# A nanobody against an RlpA-like double-psi beta-barrel

A phenylalanine on a loop was the only aromatic residue at this binding site, among aspartates, prolines and a neighboring arginine. It belonged to the target, an RlpA-like protein double-psi beta-barrel domain-containing protein from Dikarya.

Target sequence: MFRSTIISTVLATTYFGTAAAFIGDATLFRPAIGACGAVSVDSDSVVALSPSQYANGTHCLQHILVHANGRTVDAIVVDLCPDCGSGSIALSPSAFFKLAPIDTGTGIIHVTWEFE

Starting nanobody (VHH): EVQLVESGGGLVQAGGSLRLFCAASGFTFSYFSMAWLRQAPGKRREWVADITKGGRANYADSVKDRFTISRDNAKNTVSLQMNSLKPEDTAIYFCARALFSSYNLPLVEEEDYDYWGQGTQVTVSS

Backbone model:
């Protein structure tokens, strides 16, 4: 009884996203040939990072988790967003609309995200 | 509500210059790529130039080196300086807001834009 309760409490804390999280805005982009060299399309769940997190391609093809509006999406790093400030990202339509399917009138959403 | 209002159109002789302005309101202007498109009589609307939120510009080949797009994020304005105008530049010019960032590719399709101004007429006489 007490051990399963303690283990459940510890497992719940592992969902906190204890990895260093980034905070910023997510905007929409149309993928194509990205800075990582791969070709992506709107239906792919992909992301472009700011120059600081792109880090000269060191995170190319890594996965990130993006959180907004109580939702989460997995996206693959495929591109550089030169106009993104640190912590801000650009998401493909597939990734963006999983986070904001109803309220996209402004074309931006506030996100947190981390490398997986 | 999103509003885009163009101004600065008119009649000019070939070789002349005009500057178009677009006043934007109802959205966070600094987060969007903006563009100018034009529609000549009997033709479909064509992309002329776009500018990213960071100020980088792309141009159609037909206007490259003659037109300059710029933006002022403090004033929520986009402008198009048009030099060395030709009769084939005669069209209604529209300001548009891009749904997508244009840092890799120019946004040449009408479907890449979700809001449009009413347009301003530019007429270049020979």
């Amino acid at each position: 009884m007490f051990r399963s309760t303690i283990i459940s409490t510890v497992l719940a804390t592992t969902y906190f996203g204890t990895a260093a999280a980034f905070i910023g805005d997510a905007t929409l982009f149309r993928p194509a040939i990205g800075a990582c060299g791969a070709v992506s399309v709107d239906s792919d769940s992909v992301v472009a990072l700011s120059p600081s997190q792109y880090a000269n391609g060191t995170h190319c093809l890594q996965h990130i988790l993006v959180h907004a509006n109580g939702r989460t999406v997995d996206a693959i790093v495929v591109d550089l967003c030169p106009d993104c400030g640190s912590g801000s990202i650009a998401l493909s339509p597939s990734a963006f609309f999983k986070l904001a399917p109803i309220d996209t009138g402004t074309g931006i959403i506030h996100v947190t995200w981390e490398f997986e | 509500e999103v509003q885009l209002v163009e101004s600065g159109g008119g009649l000019v002789q070939a070789g002349g210059s005009l500057r178009l302005f677009c006043a934007a309101s109802g959205f966070t202007f600094s987060y969007f790529s903006m563009a100018w498109l034009r529609q000549a009589p009997g033709k479909r609307r064509e992309w002329v130039a776009d500018i990213t939120k960071g100020g980088r510009a792309n141009y159609a080949d037909s206007v490259k080196d003659r037109f300059t797009i710029s933006r002022d994020n403090a004033k929520n304005t986009v402008s198009l300086q048009m030099n060395s105008l030709k009769p084939e530049d005669t069209a209604i010019y529209f300001c548009a807001r891009a749904l997508f960032s244009s840092y890799n590719l120019p946004l040449v399709e009408e479907e890449d834009y979700d809001y449009w101004g009413q347009g301003t007429q530019v007429t270049v006489s020979s």

All structures and binding outcomes described here were computed rather than measured. Numbering is sequential along each chain and follows no antibody scheme. Every mutation was made in the binder, and each mutant was compared with the baseline, the best design up to that point.

In the starting model, the binder's CDR3 loop lay against that phenylalanine, target Phe29, and its neighbors. CDR1 rested on target residues Thr106 to Ile108, and CDR2 met target Pro82 and Asp83.

## The backbone pairing and CDR1

Changing Arg97 to Ile and Ser101 to Tyr, both in CDR3, was predicted to weaken binding. Arg97 had only grazed target Gly105, whereas Ser101 had shared a main-chain hydrogen bond with target Leu28. The mutant could not be placed reliably. A bulky ring may have hindered the close approach of the backbones, although the loss of the arginine could also have mattered.

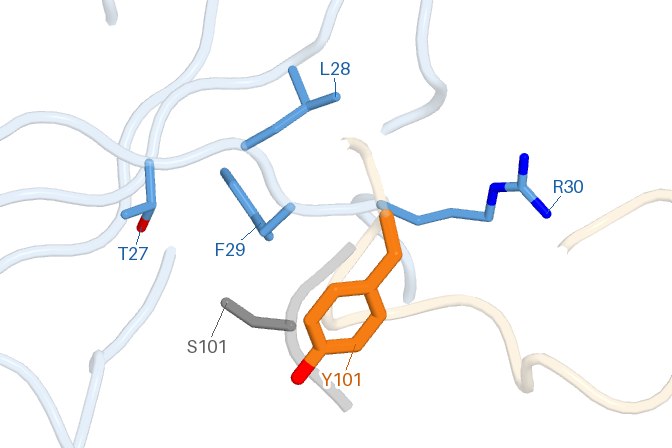
Ser101 to Tyr, overlaid on the baseline pose, with the old side chain gray, the new one orange and target Thr27, Leu28, Phe29 and Arg30 blue. These views use one predicted model apiece and draw its polar contacts as dashes; only those that persist from model to model count as bonds in the text.

With Tyr31 to Phe in CDR1 and Ser101 to Leu, the modelled interface deteriorated. Tyr31 had rested against target Ile108, but no dependable pose emerged to show the new contacts. Leucine, like tyrosine, is much larger than serine, which again suggested crowding beside target Leu28.

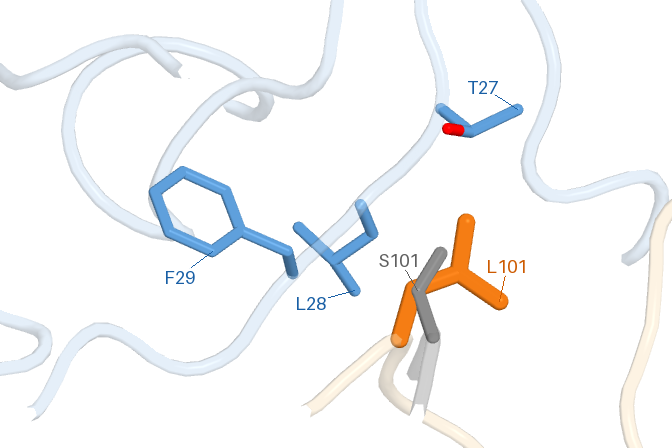
Ser101 to Leu, with target Thr27, Leu28 and Phe29.

Tyr31 to Phe alone left predicted binding essentially unchanged, and the starting design remained the baseline. The ring lay against target Ile108 with or without its hydroxyl. This pointed to Leu101 as the likely liability in the preceding mutant.

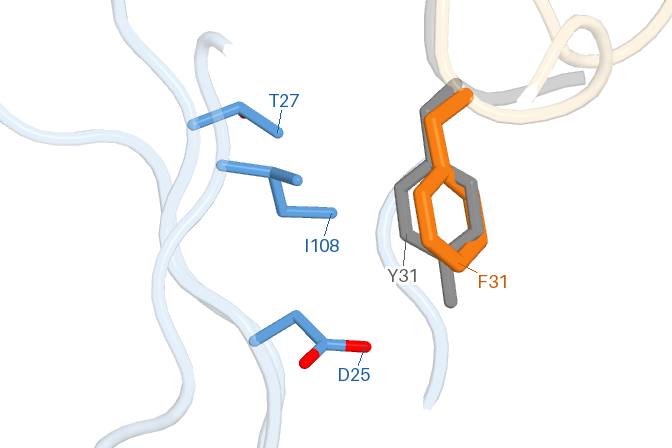
Tyr31 to Phe, with target Asp25, Thr27 and Ile108.

The mutant combining Tyr31 to Lys and Phe32 to Thr was predicted to bind far more tightly and became the baseline. Lys31 exchanged the contact with target Ile108 for packing and a salt bridge with target Asp25. Thr32 merely brushed target Ile108, where Phe32 had covered target Thr106 and Gly107.

Elsewhere, binder Tyr103 gained contact with target Ala48 and a hydrogen bond to target Asp79, while binder Phe100 lost touch with target Pro93. The new charge pair was a plausible source of the gain, but the mutations were not tested separately.

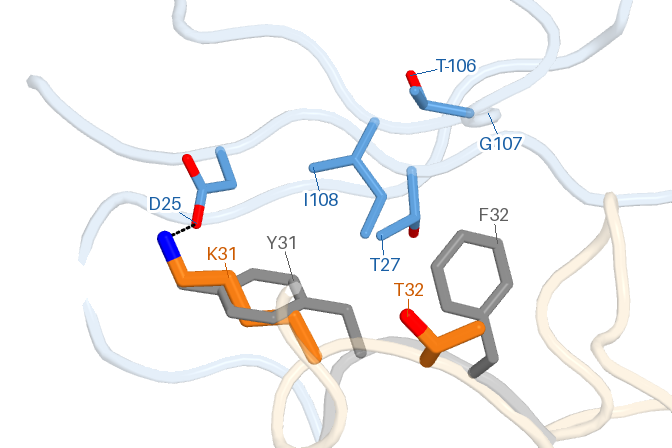
Tyr31 to Lys and Phe32 to Thr, with target Asp25, Thr106, Gly107 and Ile108.

## Charged residues on the target's loops

Mutating Thr52 to Arg in CDR2 was predicted to destabilize the complex severely. The threonine had formed a hydrogen bond with target Asp83, and the mutant had no credible binding pose. Although arginine complements aspartate in charge, it was probably too long for a position already within reach of a short hydroxyl side chain.

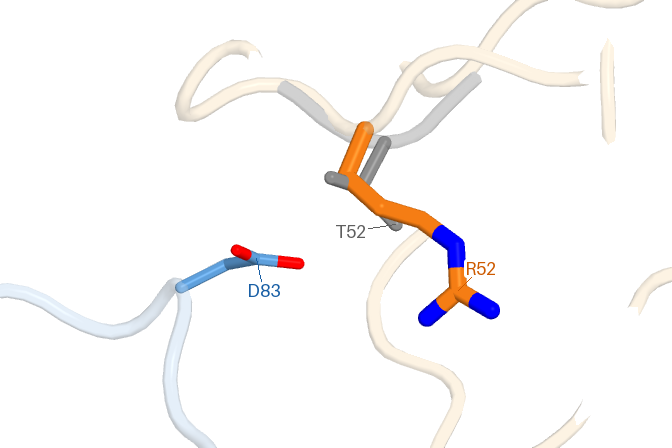
Thr52 to Arg, with target Asp83.

Arg97 to Tyr together with Asp112 to Gly greatly weakened predicted binding. In the baseline, Arg97 had donated a hydrogen bond to the backbone of target Gly105, and Asp112, also in CDR3, had formed a salt bridge with target Arg30. The mutant's placement was uncertain. Losing either polar link, or altering the shape of CDR3, could have been responsible.

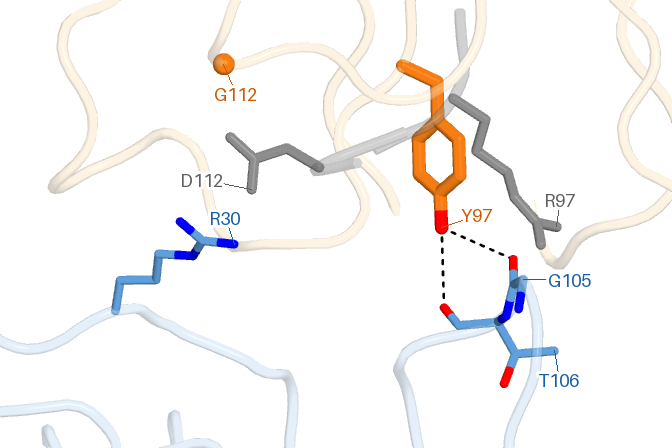
Arg97 to Tyr and Asp112 to Gly, with target Arg30, Gly105 and Thr106.

When Thr52 was changed to Ser, the modelled interface improved greatly, and the mutation was carried forward. Serine kept the hydrogen bond to target Asp83, and the backbone of binder Gly54 now bonded to the same aspartate, although binder Arg56 no longer packed against it. Removing the threonine methyl group may have let CDR2 settle more closely around the carboxylate.

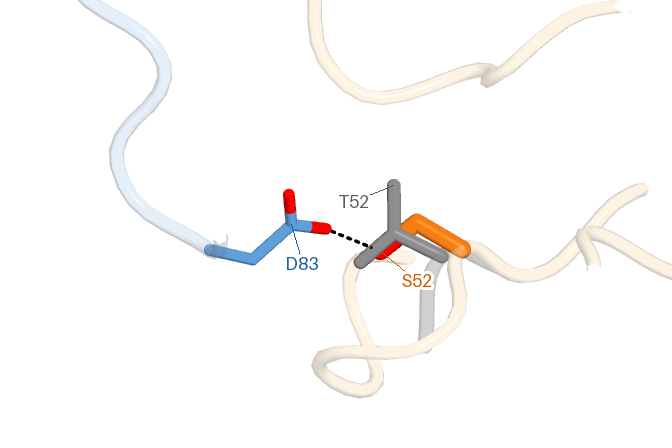
Thr52 to Ser, with target Asp83.

## The surface around target Phe29 and its CDR2 border

A CDR3 mutant with Tyr103 to Pro and Asn104 to His was predicted to bind far more weakly. Tyr103 had fitted among target Phe29, Ala48, Asp79, Cys81 and Pro82, with a hydrogen bond to Asp79; proline reached only Phe29. Asn104 had bonded to the backbone of target Arg30, whereas histidine bonded to target Asp79.

New hydrogen bonds from binder Ser101 to target Thr27 and Leu28 did not compensate. The lost ring packing was a likely cause, though proline's backbone constraint or the histidine may have contributed.

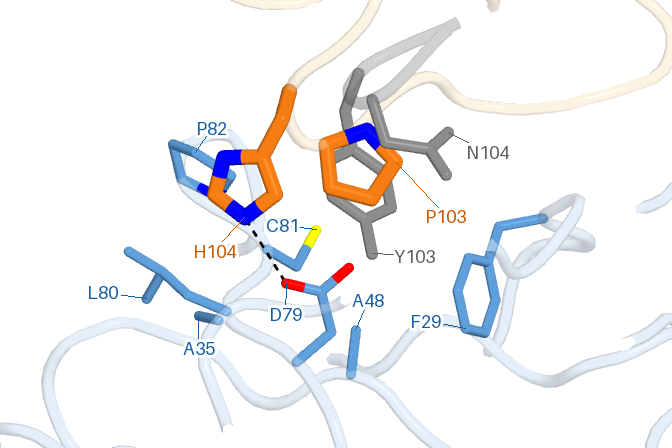
Tyr103 to Pro and Asn104 to His, with target Phe29, Ala48, Asp79, Cys81 and Pro82.

Pairing Ser52 to His with Leu99 to Gly strongly destabilized the modelled complex. Ser52 had bonded to target Asp83 and Leu99, in CDR3, had leaned on target Leu28; no trustworthy pose remained. Histidine may have been too large at position 52, as arginine seemed to be, while glycine removed a hydrophobic side chain and could have loosened the loop.

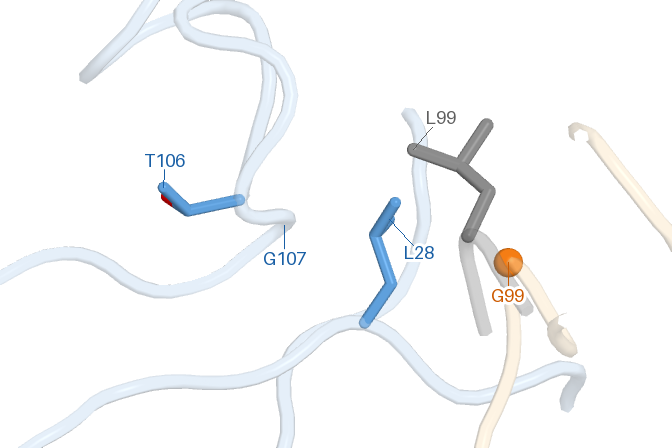
Leu99 to Gly, with target Leu28, Thr106 and Gly107.

Lys53 to Ser in CDR2, with Ala98 to Met in CDR3, was predicted to weaken binding sharply. Lys53 had lain against target Asp83, which serine scarcely reached. Ala98 had skimmed target Thr106, and methionine found no consistent partner. Binder Gly54 also lost its hydrogen bond to target Asp83, and binder Tyr103 its bond to target Asp79. The larger methionine might have displaced the loops without offering anything to the target.

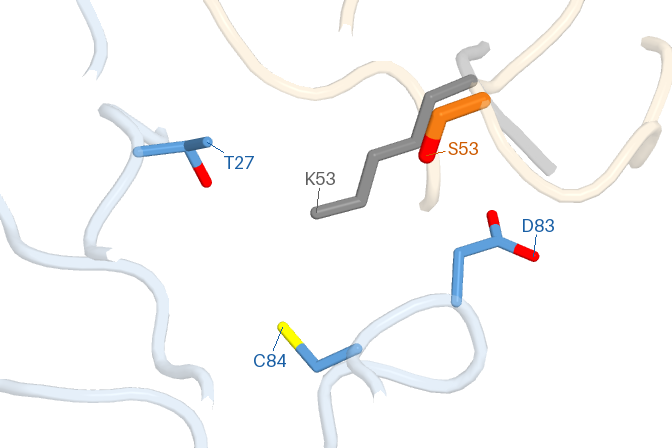
Lys53 to Ser, with target Thr27, Asp83 and Cys84.

After Tyr103 to Phe and Leu105 to Ser, the modelled interface deteriorated. Phenylalanine kept most of the ring's packing and added target Leu80 and Ala90, but it lacked the hydroxyl that could bond to target Asp79. Leu105 had covered target Arg30 and Ala32, whereas serine made only glancing contact with Arg30. Either the polar loss or the hydrophobic one could have explained the result.

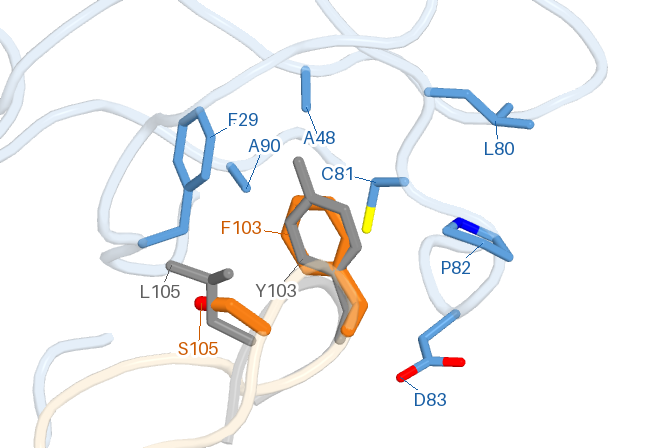
Tyr103 to Phe and Leu105 to Ser, with target Phe29, Ala48, Leu80, Cys81, Pro82 and Ala90.

Thr32 to Phe combined with Lys53 to Ser was predicted to strengthen binding, and both mutations entered the baseline. The restored phenylalanine packed against target Ile108, which threonine had hardly reached, while Ser53 again gave up most of the contact with target Asp83. Better hydrophobic packing was the likelier benefit. Since Ser53 was tolerated here, suspicion for its earlier poor showing fell on the accompanying Met98, though neither was tested alone.

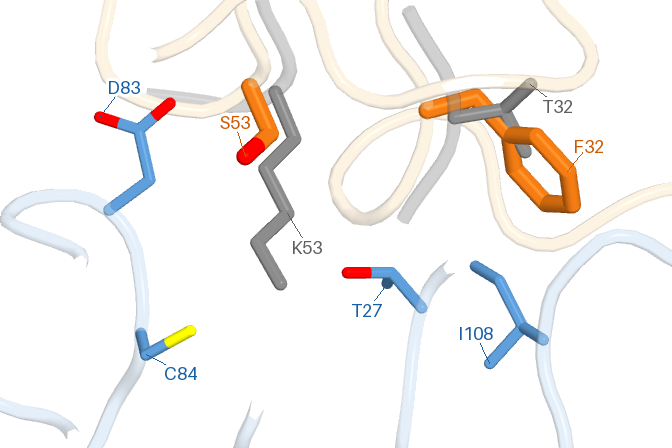
Thr32 to Phe and Lys53 to Ser, with target Thr27, Asp83, Cys84 and Ile108.

## CDR3 between target Asp79 and Leu28

The single mutation Asn104 to Glu was predicted to destabilize the complex greatly. A neutral residue bonded to the backbone of target Arg30 gave way to a negative charge near target Asp79. Neighboring binder Tyr103 lost its packing against target Ala48 and Asp79, along with its hydrogen bond to the latter. Repulsion between the carboxylates probably disturbed this stretch of the loop.

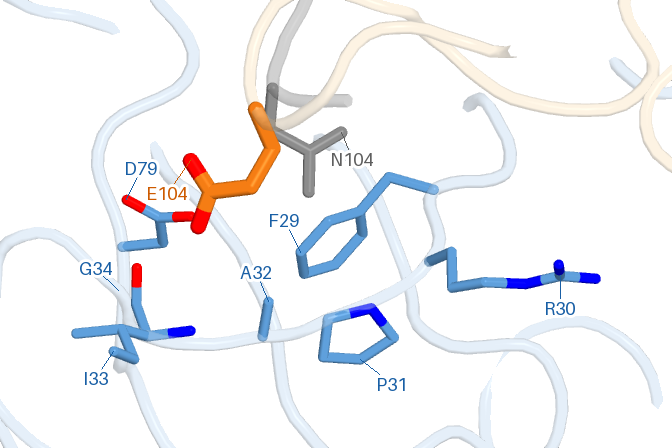
Asn104 to Glu, with target Phe29, Arg30, Pro31, Ala32 and Asp79.

With Phe100 to Met and Tyr103 to Met, the nanobody was predicted to bind much more weakly. Met100 retained contact with target Leu28 and Phe29 but lost Arg30. Met103 touched target Phe29, Ala48, Cys81 and Ala90, giving up Asp79 and Pro82. Flexible hydrophobic chains apparently could not replace the flat rings and the tyrosine hydroxyl, although each position's share was unresolved.

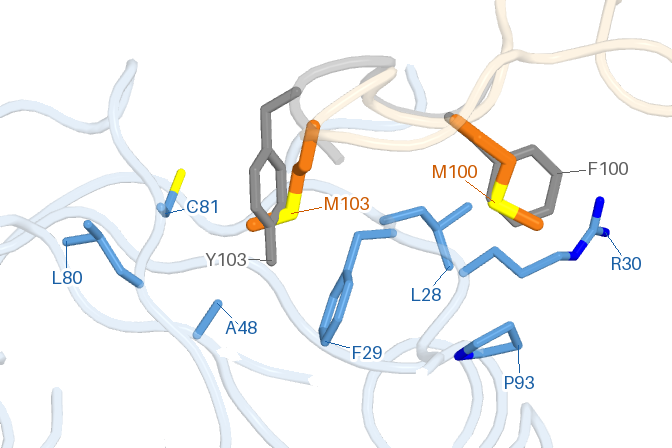
Phe100 to Met and Tyr103 to Met, with target Leu28, Phe29, Arg30, Ala48 and Cys81.

Arg97 to His and Phe100 to Gly caused a large deterioration of the modelled interface. Arg97 had only faint contact with target Gly105 in this baseline, and histidine had no lasting partner. Glycine barely reached target Leu28, Phe29 and Arg30, which the ring had covered. The binder shifted, losing the main-chain bond from Ser101 to target Leu28 and the packing of Leu105 against target Ala32. The ring may have held CDR3 in register, but an effect of His97 could not be excluded.

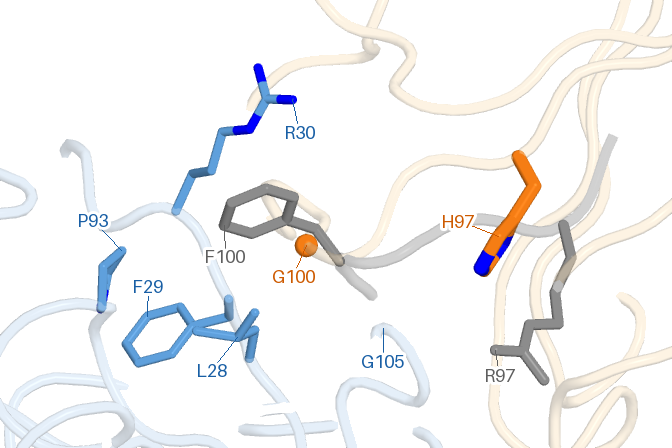
Arg97 to His and Phe100 to Gly, with target Leu28, Phe29, Arg30, Pro93 and Gly105.

## The whole interface

The best design overall carried Tyr31 to Lys, Thr52 to Ser and Lys53 to Ser, with Phe32 restored. It was predicted to bind far more tightly than the starting nanobody, and its interface was modelled with confidence.

Final sequence: EVQLVESGGGLVQAGGSLRLFCAASGFTFSKFSMAWLRQAPGKRREWVADISSGGRANYADSVKDRFTISRDNAKNTVSLQMNSLKPEDTAIYFCARALFSSYNLPLVEEEDYDYWGQGTQVTVSS

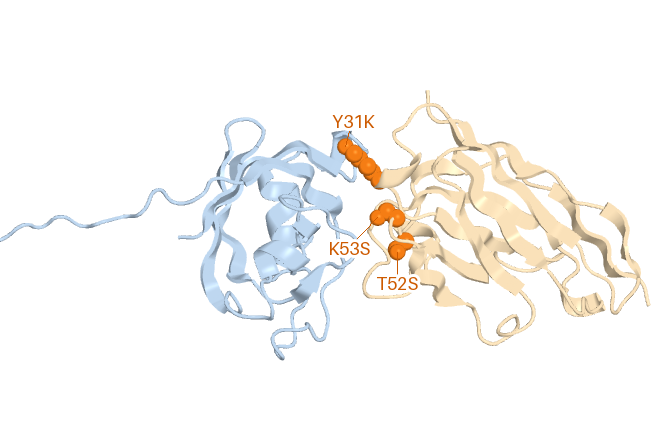
The whole final complex, with the target pale blue, the binder pale orange and side chains that differ from the start as orange spheres.

The predictions favored a binder with an aromatic center in CDR3: Phe100 across target Leu28, Phe29 and Arg30, and Tyr103 beside target Phe29 with its hydroxyl available to target Asp79. Around these lay hydrophobic Leu99 and Leu105, a small Ser101 where the backbones paired, and a neutral Asn104. In CDR1, Phe32 supplied packing against target Ile108.

For the target's charges, the favored partners were Lys31 opposite target Asp25, Asp112 opposite target Arg30, and a small hydroxyl side chain at position 52, assisted by the Gly54 backbone, at target Asp83.

The clearest predicted penalties came from arginine at binder position 52 and glutamate at 104. Evidence from paired mutations also argued against bulk at 98 or 101, replacing Arg97 or Asp112, trimming the leucines at 99 and 105, and removing the rings at 100 and 103.